# Swapping side chains in a nanobody against a Williamsia Rv3235 family protein

The target, an Rv3235 family protein from Williamsia: MPDGVDLEMRQFAIGAIKLVLEVMNRRRPVTQLSAVAIPHIADQFRTLLSTGSDRGGPPAALLRLHTQSIRPDVAEITVVYGRGHRVFAMGARVERRRVVMRAAEPGGARRRTQRCLLTAVTVG

The starting nanobody binder, numbered sequentially like the target: QVQLQESGGGLVQAGGSLRLSCAASGRIGFILKTGWYRQAPGKERELVATINFGDFKKYADSVRGRFTIARDNAKNTVYLQMNSLNPEDTAVYYCNAEIRDDDTLEDYDYWGQGTQVTVSS

In silico complex, binder last:
Amino acid sequence: MPDGVDLEMRQFAIGAIKLVLEVMNRRRPVTQLSAVAIPHIADQFRTLLSTGSDRGGPPAALLRLHTQSIRPDVAEITVVYGRGHRVFAMGARVERRRVVMRAAEPGGARRRTQRCLLTAVTVG
Amino acid sequence: QVQLQESGGGLVQAGGSLRLSCAASGRIGFILKTGWYRQAPGKERELVATINFGDFKKYADSVRGRFTIARDNAKNTVYLQMNSLNPEDTAVYYCNAEIRDDDTLEDYDYWGQGTQVTVSS
């Protein structure tokens, strides 16, 4: 892995960033950020989108994405995206974390699993 | 709230193929990851194949190249195509889905009842 990031984290990063861009384009509800990010990120985007300053402009489209490992379970993401002919940057951090799943049936055992999550996003 | 129903199991000769289906029904939230696990007699349940919301697929080493996972989001169904089956694939196959409830925003772990796959020599 030339950037030190395993295939799982890289594919998560691509999928998660595409989901973020869809939310920025208002083609996906902000609540779906909870699937890929810690709760504070959804709050951040809820505030960002409430301004409405980007309504009617060209949609955000992914141009380039780079990943770089910081630690075995932590990577930074550098994103370049475009709106029409304008180019913008986004930074993010992904962490592989242990999470606990609730059992669906009453009295069922909880299950621990590892899941990648965005833990920081900075929109330029 | 969510029910998972497997189908497509059965008895097949070595070298044969089967296609498992798992249909999710009920009030389905956001599916984070779904897939298949199996448990042979006297063994622990093991991952066979999973697919997450971003189309990342993961396979156990023992099935890579022979099994293919796919999903149909319109039907809330995940499939496992199993080719070149051998007797070591004999197990109960369980469908699993990790789903976020749209209302509570809690993550739930759903399992099907299992479907038997038996591969004879």

Every structure and binding outcome here is computed, not measured.

1. The binder's F30, in CDR1, rests against the target's Q32 and A35. How does F30→L alter the way the binder recognises the target? Predicted recognition is about the same, so the starting design remains the parent sequence, the one that mutants are made from and compared with. L30 touches target S34 instead, while the binder's F53 picks up target Q32 and A35, which may make up for the missing ring.

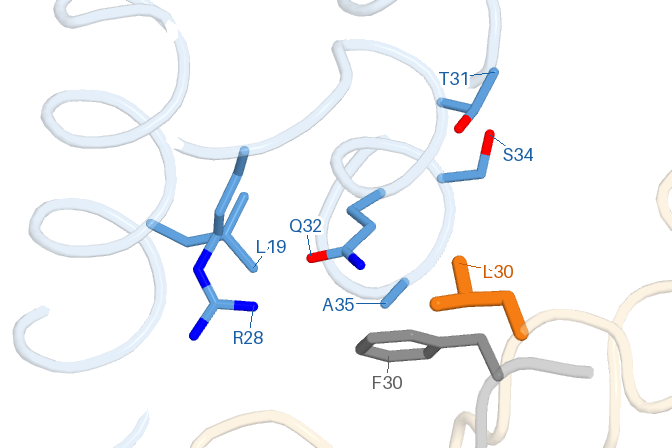
The F30→L swap, with the old side chain in gray, the new one in orange, and target residues including Q32, S34 and A35 in blue. Only one of the repeated predictions is pictured each time, with dashes for its possible hydrogen bonds; the text counts only contacts that most of the models share.

2. The mutant F30→N/F56→R changes that same position along with the binder's F56, a CDR2 residue lying against target E8 and Q11. Is it predicted to be the better binder? No, it is predicted to be worse, and both swaps are dropped. The mutant cannot be placed reliably on the target. Trading two aromatic rings for polar groups probably sacrifices nonpolar packing, though either swap could be responsible.

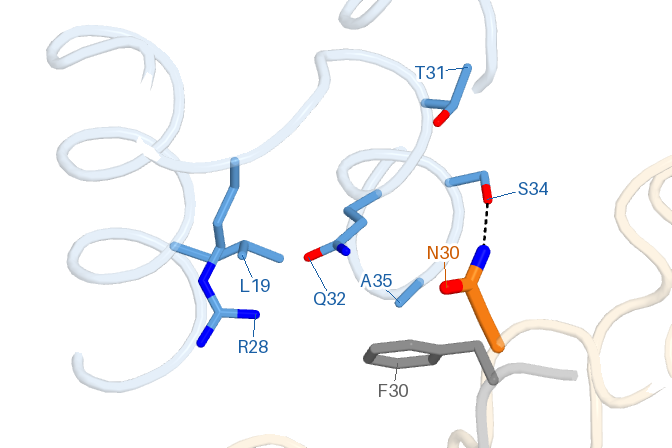
The F30→N swap beside target L19, Q32, S34 and A35.

3. F30→I puts a branched aliphatic side chain where the ring meets target Q32 and A35. Would this mutant bind more weakly than the parent sequence, or more strongly? Probably neither: the predictions are roughly equal, and F30 stays. I30 keeps the contact with target A35, which the binder's F53 now also reaches. Taken with the leucine result, this suggests that several hydrophobic shapes can serve here.

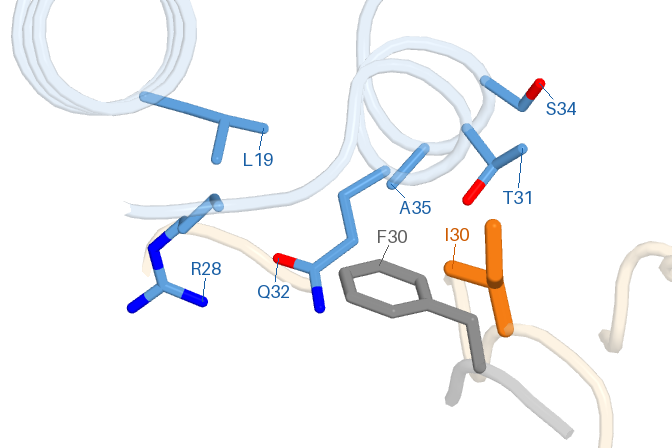
The F30→I swap near target L19, Q32 and A35.

4. The binder's K33, in CDR1, only grazes target T113. Is complex formation favoured or disfavoured by K33→R? It is favoured in the prediction, and R33 joins the parent sequence. The arginine forms a hydrogen bond to T113, although it also lies near the target's positively charged R115. Its longer reach and extra hydrogen bond donors plausibly outweigh that repulsion.

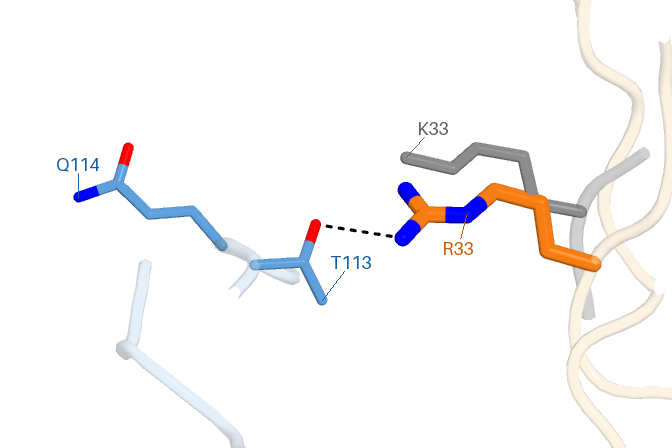
The K33→R swap with target T113 and Q114.

5. In CDR3, the binder's D109 touches target M101, pairs its backbone with target R102 and A104, and forms a salt bridge with target R111. If you tried D109→N, what would you anticipate for binding? The prediction is a decline, so D109 stays. No dependable model of the complex emerges. Asparagine has nearly the same shape as aspartate, so the likely problem is that it gives up the charge without offering new packing in return.

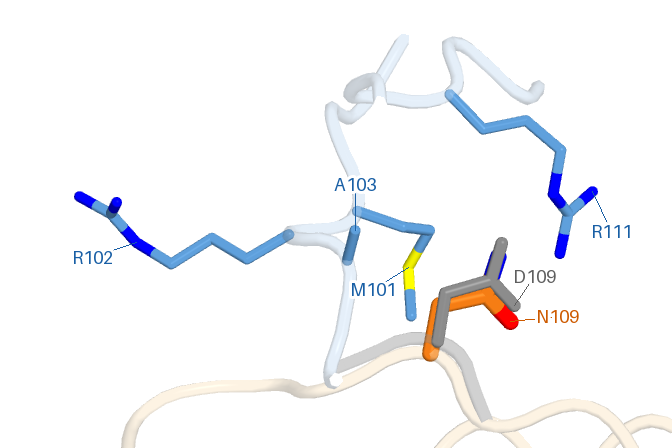
The D109→N swap, laid onto the parent's pose, with target M101, R102, A103 and R111.

6. The binder's R100, also in CDR3, leans on target S34 and hydrogen bonds to it, while sitting close to target R115. Is R100→H likely to make the binder stickier? Yes, it is predicted to be far stickier, and H100 is carried forward. Histidine keeps both interactions with S34 and adds contact with target A35. A compact, mostly neutral ring probably suits this helix while relieving the repulsion from R115. The gain comes despite apparent costs elsewhere: binder F30 leaves target Q32, binder E98 loses its salt bridge to target R115, and binder R33 now lies near target R111.

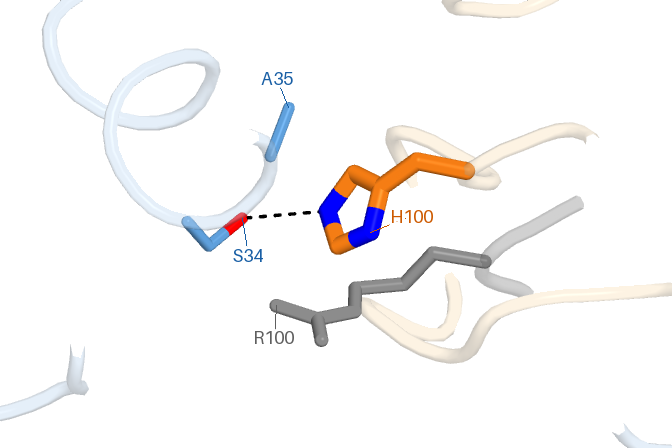
The R100→H swap beside target S34 and A35.

7. The binder's D102 just brushes target Q32, and its Y108 lies against target R102. How does the CDR3 pair D102→L/Y108→F alter recognition? Predicted recognition improves, and both swaps enter the parent sequence. L102 now settles against Q32, and F108 keeps the contact with the arginine. Binder F53 also reaches target A16, and binder H100 adds a hydrogen bond to the backbone of target S34. Closer packing by leucine is a plausible cause, but its effect cannot be separated from that of removing the tyrosine hydroxyl.

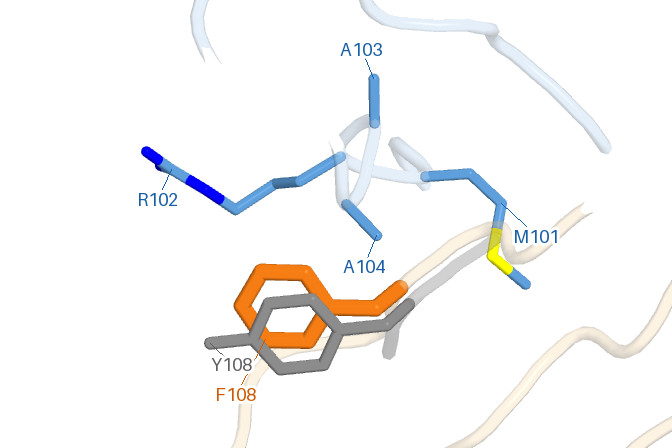
The Y108→F swap along target M101, R102, A103 and A104.

8. The binder's R33 sits near the like charge of target R111, while its F108 rests on target R102. Is R33→Y/F108→D predicted to be the better binder? No, it is predicted to be worse, and the parent sequence stands. Y33 makes only glancing contact with target E8, and D108 forms a salt bridge with R102. Binder E106 stops packing against that arginine, while binder F56 gains contact with target Q11. An exposed salt bridge may be a poor trade for aromatic packing, though the loss could equally come from position 33.

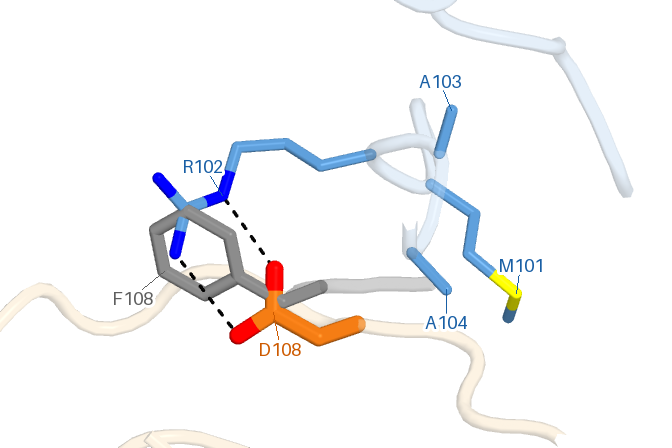
The F108→D swap with target R102 and its neighbours M101, A103 and A104.

9. F30→L/F108→G replaces two binder rings, the first now against target L19 and A35 and the second against target R102. Would this mutant bind more weakly or more strongly? Far more weakly, by prediction, so neither swap is kept. Its position on the target is too uncertain to reveal contacts. Since F30→L was tolerated alone, suspicion falls on glycine, which removes a packing surface and loosens the loop. That earlier comparison used a different parent sequence, however, so this remains an inference.

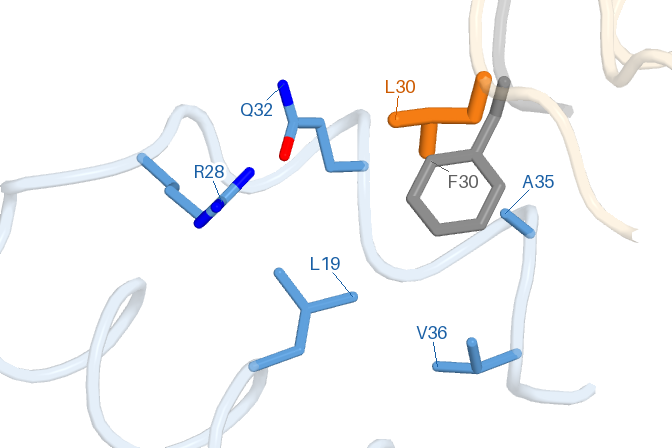
The F30→L swap among target L19, Q32, A35 and V36.

10. The binder's N52, in CDR2, hardly reaches target E8, and its D109 has backbone hydrogen bonds to target R102 and A104 plus the salt bridge to target R111. Is complex formation favoured or disfavoured by N52→A/D109→P? It is predicted to be favoured, and both swaps are kept. A52 has no lasting contact, while P109 exchanges those polar bonds for packing against target M101, A103 and A104. Binder F30 gains target Q32 and V36, binder F56 gains a backbone hydrogen bond to target Q11, and binder Y110 leaves A104. Proline's rigid, nonpolar ring may repay the lost charge as asparagine could not, although A52 may also contribute.

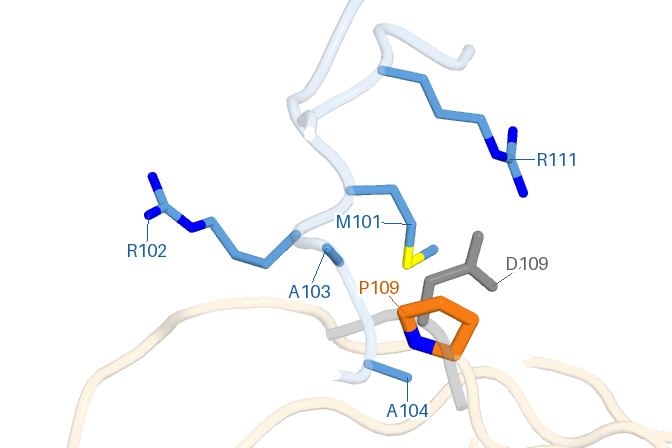
The D109→P swap with target M101, A103, A104 and R111.

11. The binder's F56 now lies against target L7 and E8, with its backbone hydrogen bond to target Q11. What would you anticipate for binding if you tried F56→H? Essentially no change is predicted, and F56 stays. Histidine touches the same two residues and also hydrogen bonds to Q11. This partly polar stretch of helix seems to accept either flat ring.

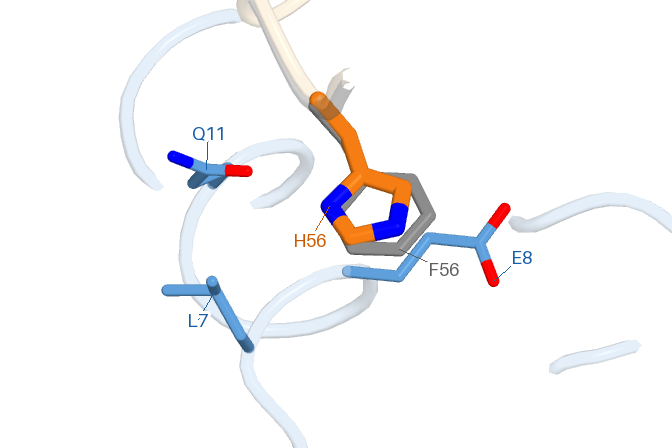
The F56→H swap beside target L7, E8 and Q11.

12. The binder's F30 nestles among target L19, Q32, A35 and V36, and its P109 covers target M101, A103 and A104. Is F30→Y/P109→R likely to make the binder stickier? No, it is expected to be less sticky, and the mutant is set aside. Y30 loses V36. R109 keeps M101 and restores backbone pairing with target R102 and A104, but brings a positive charge near target R111, which loses its salt bridge to binder E98. Binder L32 and Y110 gain contacts, while F53 loses target L19 and F56 its bond to target Q11. Charge repulsion and a hydroxyl in a nonpolar patch are both plausible causes.

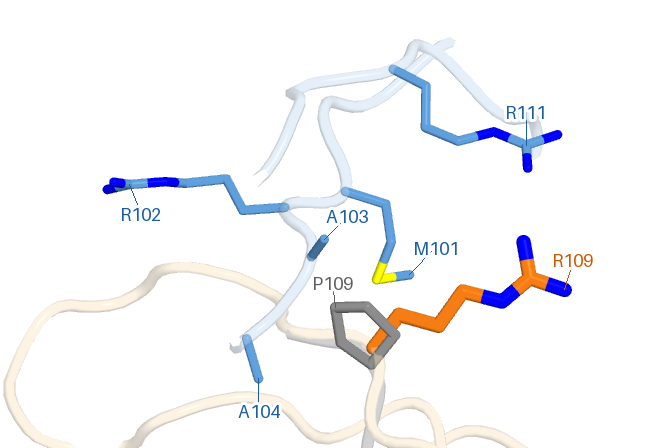
The P109→R swap with target M101, R102, A104 and R111.

13. The binder's F53, in CDR2, contacts target F12, G15, A16, L19 and V36. Its D107, in CDR3, touches target M101, pairs backbones with target R102 and forms a salt bridge with target R115. How does F53→W/D107→G alter recognition? Predicted recognition worsens sharply, and the parent sequence is unchanged. No trustworthy bound arrangement is found. Tryptophan may be too bulky for its site, and glycine removes a charge while making the paired backbone more flexible, but the two effects cannot be told apart.

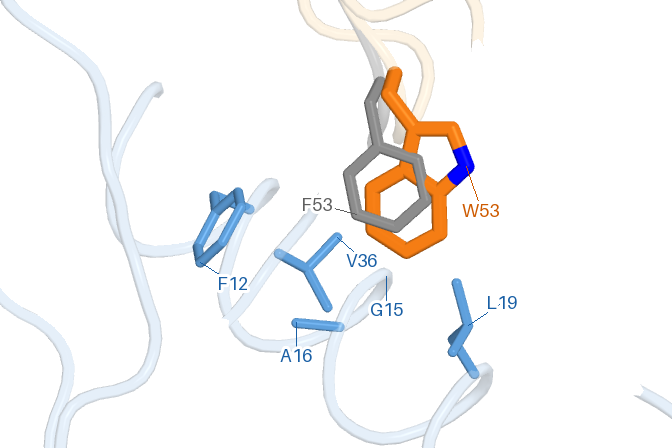
The F53→W swap, laid onto the parent's pose, with target F12, G15, A16, L19 and V36.

14. The binder's F30 contacts target L19, Q32, A35 and V36, while its H100 rests on target S34 and A35 and hydrogen bonds to the serine's side chain and backbone. Is F30→E/H100→M predicted to be the better binder? No, it is predicted to be far worse, and both swaps are discarded. The modelled complex is too uncertain to inspect. Glutamate would put a charge on a largely nonpolar patch, and methionine is unlikely to reproduce histidine's hydrogen bonds, so either or both may be at fault.

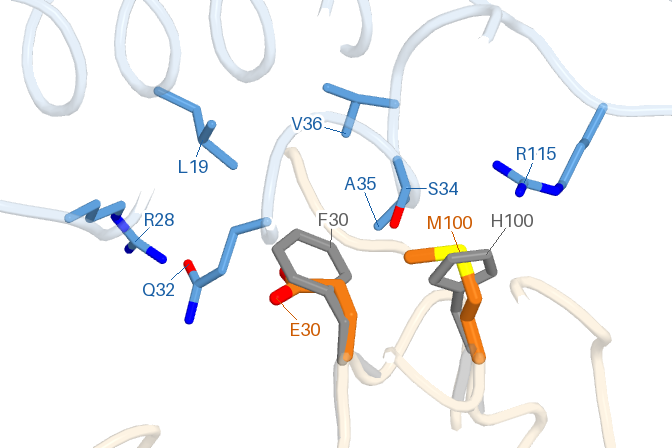
The F30→E/H100→M swaps, laid onto the parent's pose, with target L19, Q32, S34, A35 and V36.

15. F53→I places a smaller side chain where the binder's ring spans target F12, G15, A16, L19 and V36. Would this mutant bind more weakly or more strongly? Probably neither: it is predicted to be about equal, and F53 stays. I53 keeps only F12 and G15, and binder F30 loses V36. Meanwhile, binder L32 reaches target A35, and binder G54 takes over from F56 in making a backbone hydrogen bond to target Q11. These adjustments may offset the smaller footprint.

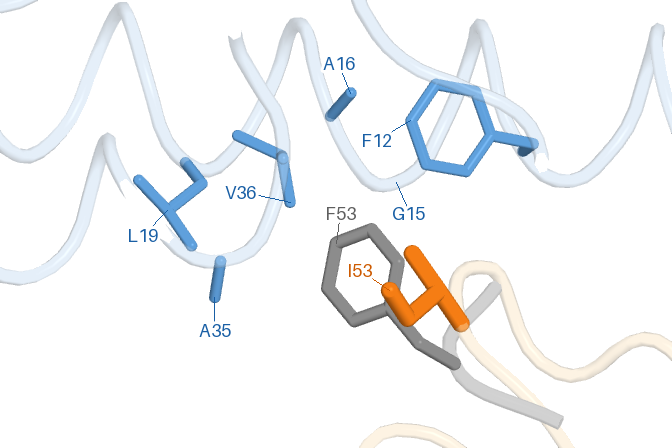
The F53→I swap near target F12, G15, A16, L19 and V36.

The best design overall carries K33→R/N52→A/R100→H/D102→L/Y108→F/D109→P. It is predicted to bind far better than the starting nanobody, and its interface is modelled with confidence.

Its sequence is: QVQLQESGGGLVQAGGSLRLSCAASGRIGFILRTGWYRQAPGKERELVATIAFGDFKKYADSVRGRFTIARDNAKNTVYLQMNSLNPEDTAVYYCNAEIHDLDTLEDFPYWGQGTQVTVSS

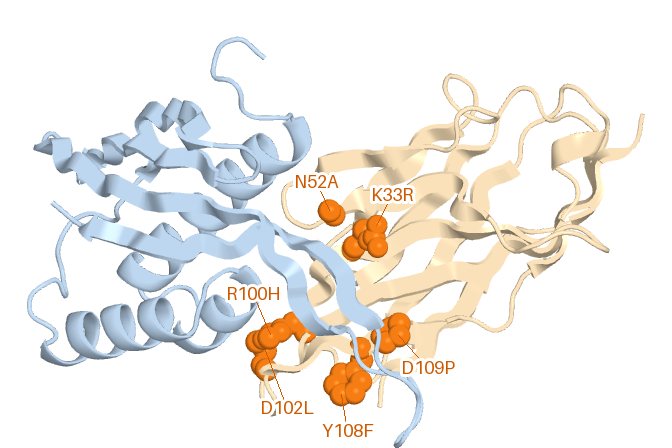
The whole final complex, with the target in pale blue, the binder in pale orange, and side chains that differ from the start as orange spheres.

Against this target's helices, the predictions favour hydrophobic side chains at binder positions 30 and 53, covering the patch around target F12, L19, A35 and V36. Phenylalanine serves at both, with leucine or isoleucine comparable at 30 and isoleucine at 53. Position 56 accepts phenylalanine or histidine. The clearest single gain is histidine in place of arginine at 100, against target S34 and A35, and arginine is preferred to lysine at 33.

Along target M101 to A104, the predictions favour a CDR3 that combines packing with negative charge. Binder E98, E106 and D107 pair with target R111, R102 and R115 respectively, while binder F108 and P109 supply nonpolar surface. Those last two, like binder L102 and A52, are supported only as parts of double swaps.

The predictions argue against asparagine at binder position 109. Less certainly, because these swaps came in pairs, they also discourage polar or charged groups at 30, tyrosine at 33, tryptophan at 53, arginine at 56 or 109, methionine at 100, aspartate at 108, and glycine at 107 or 108.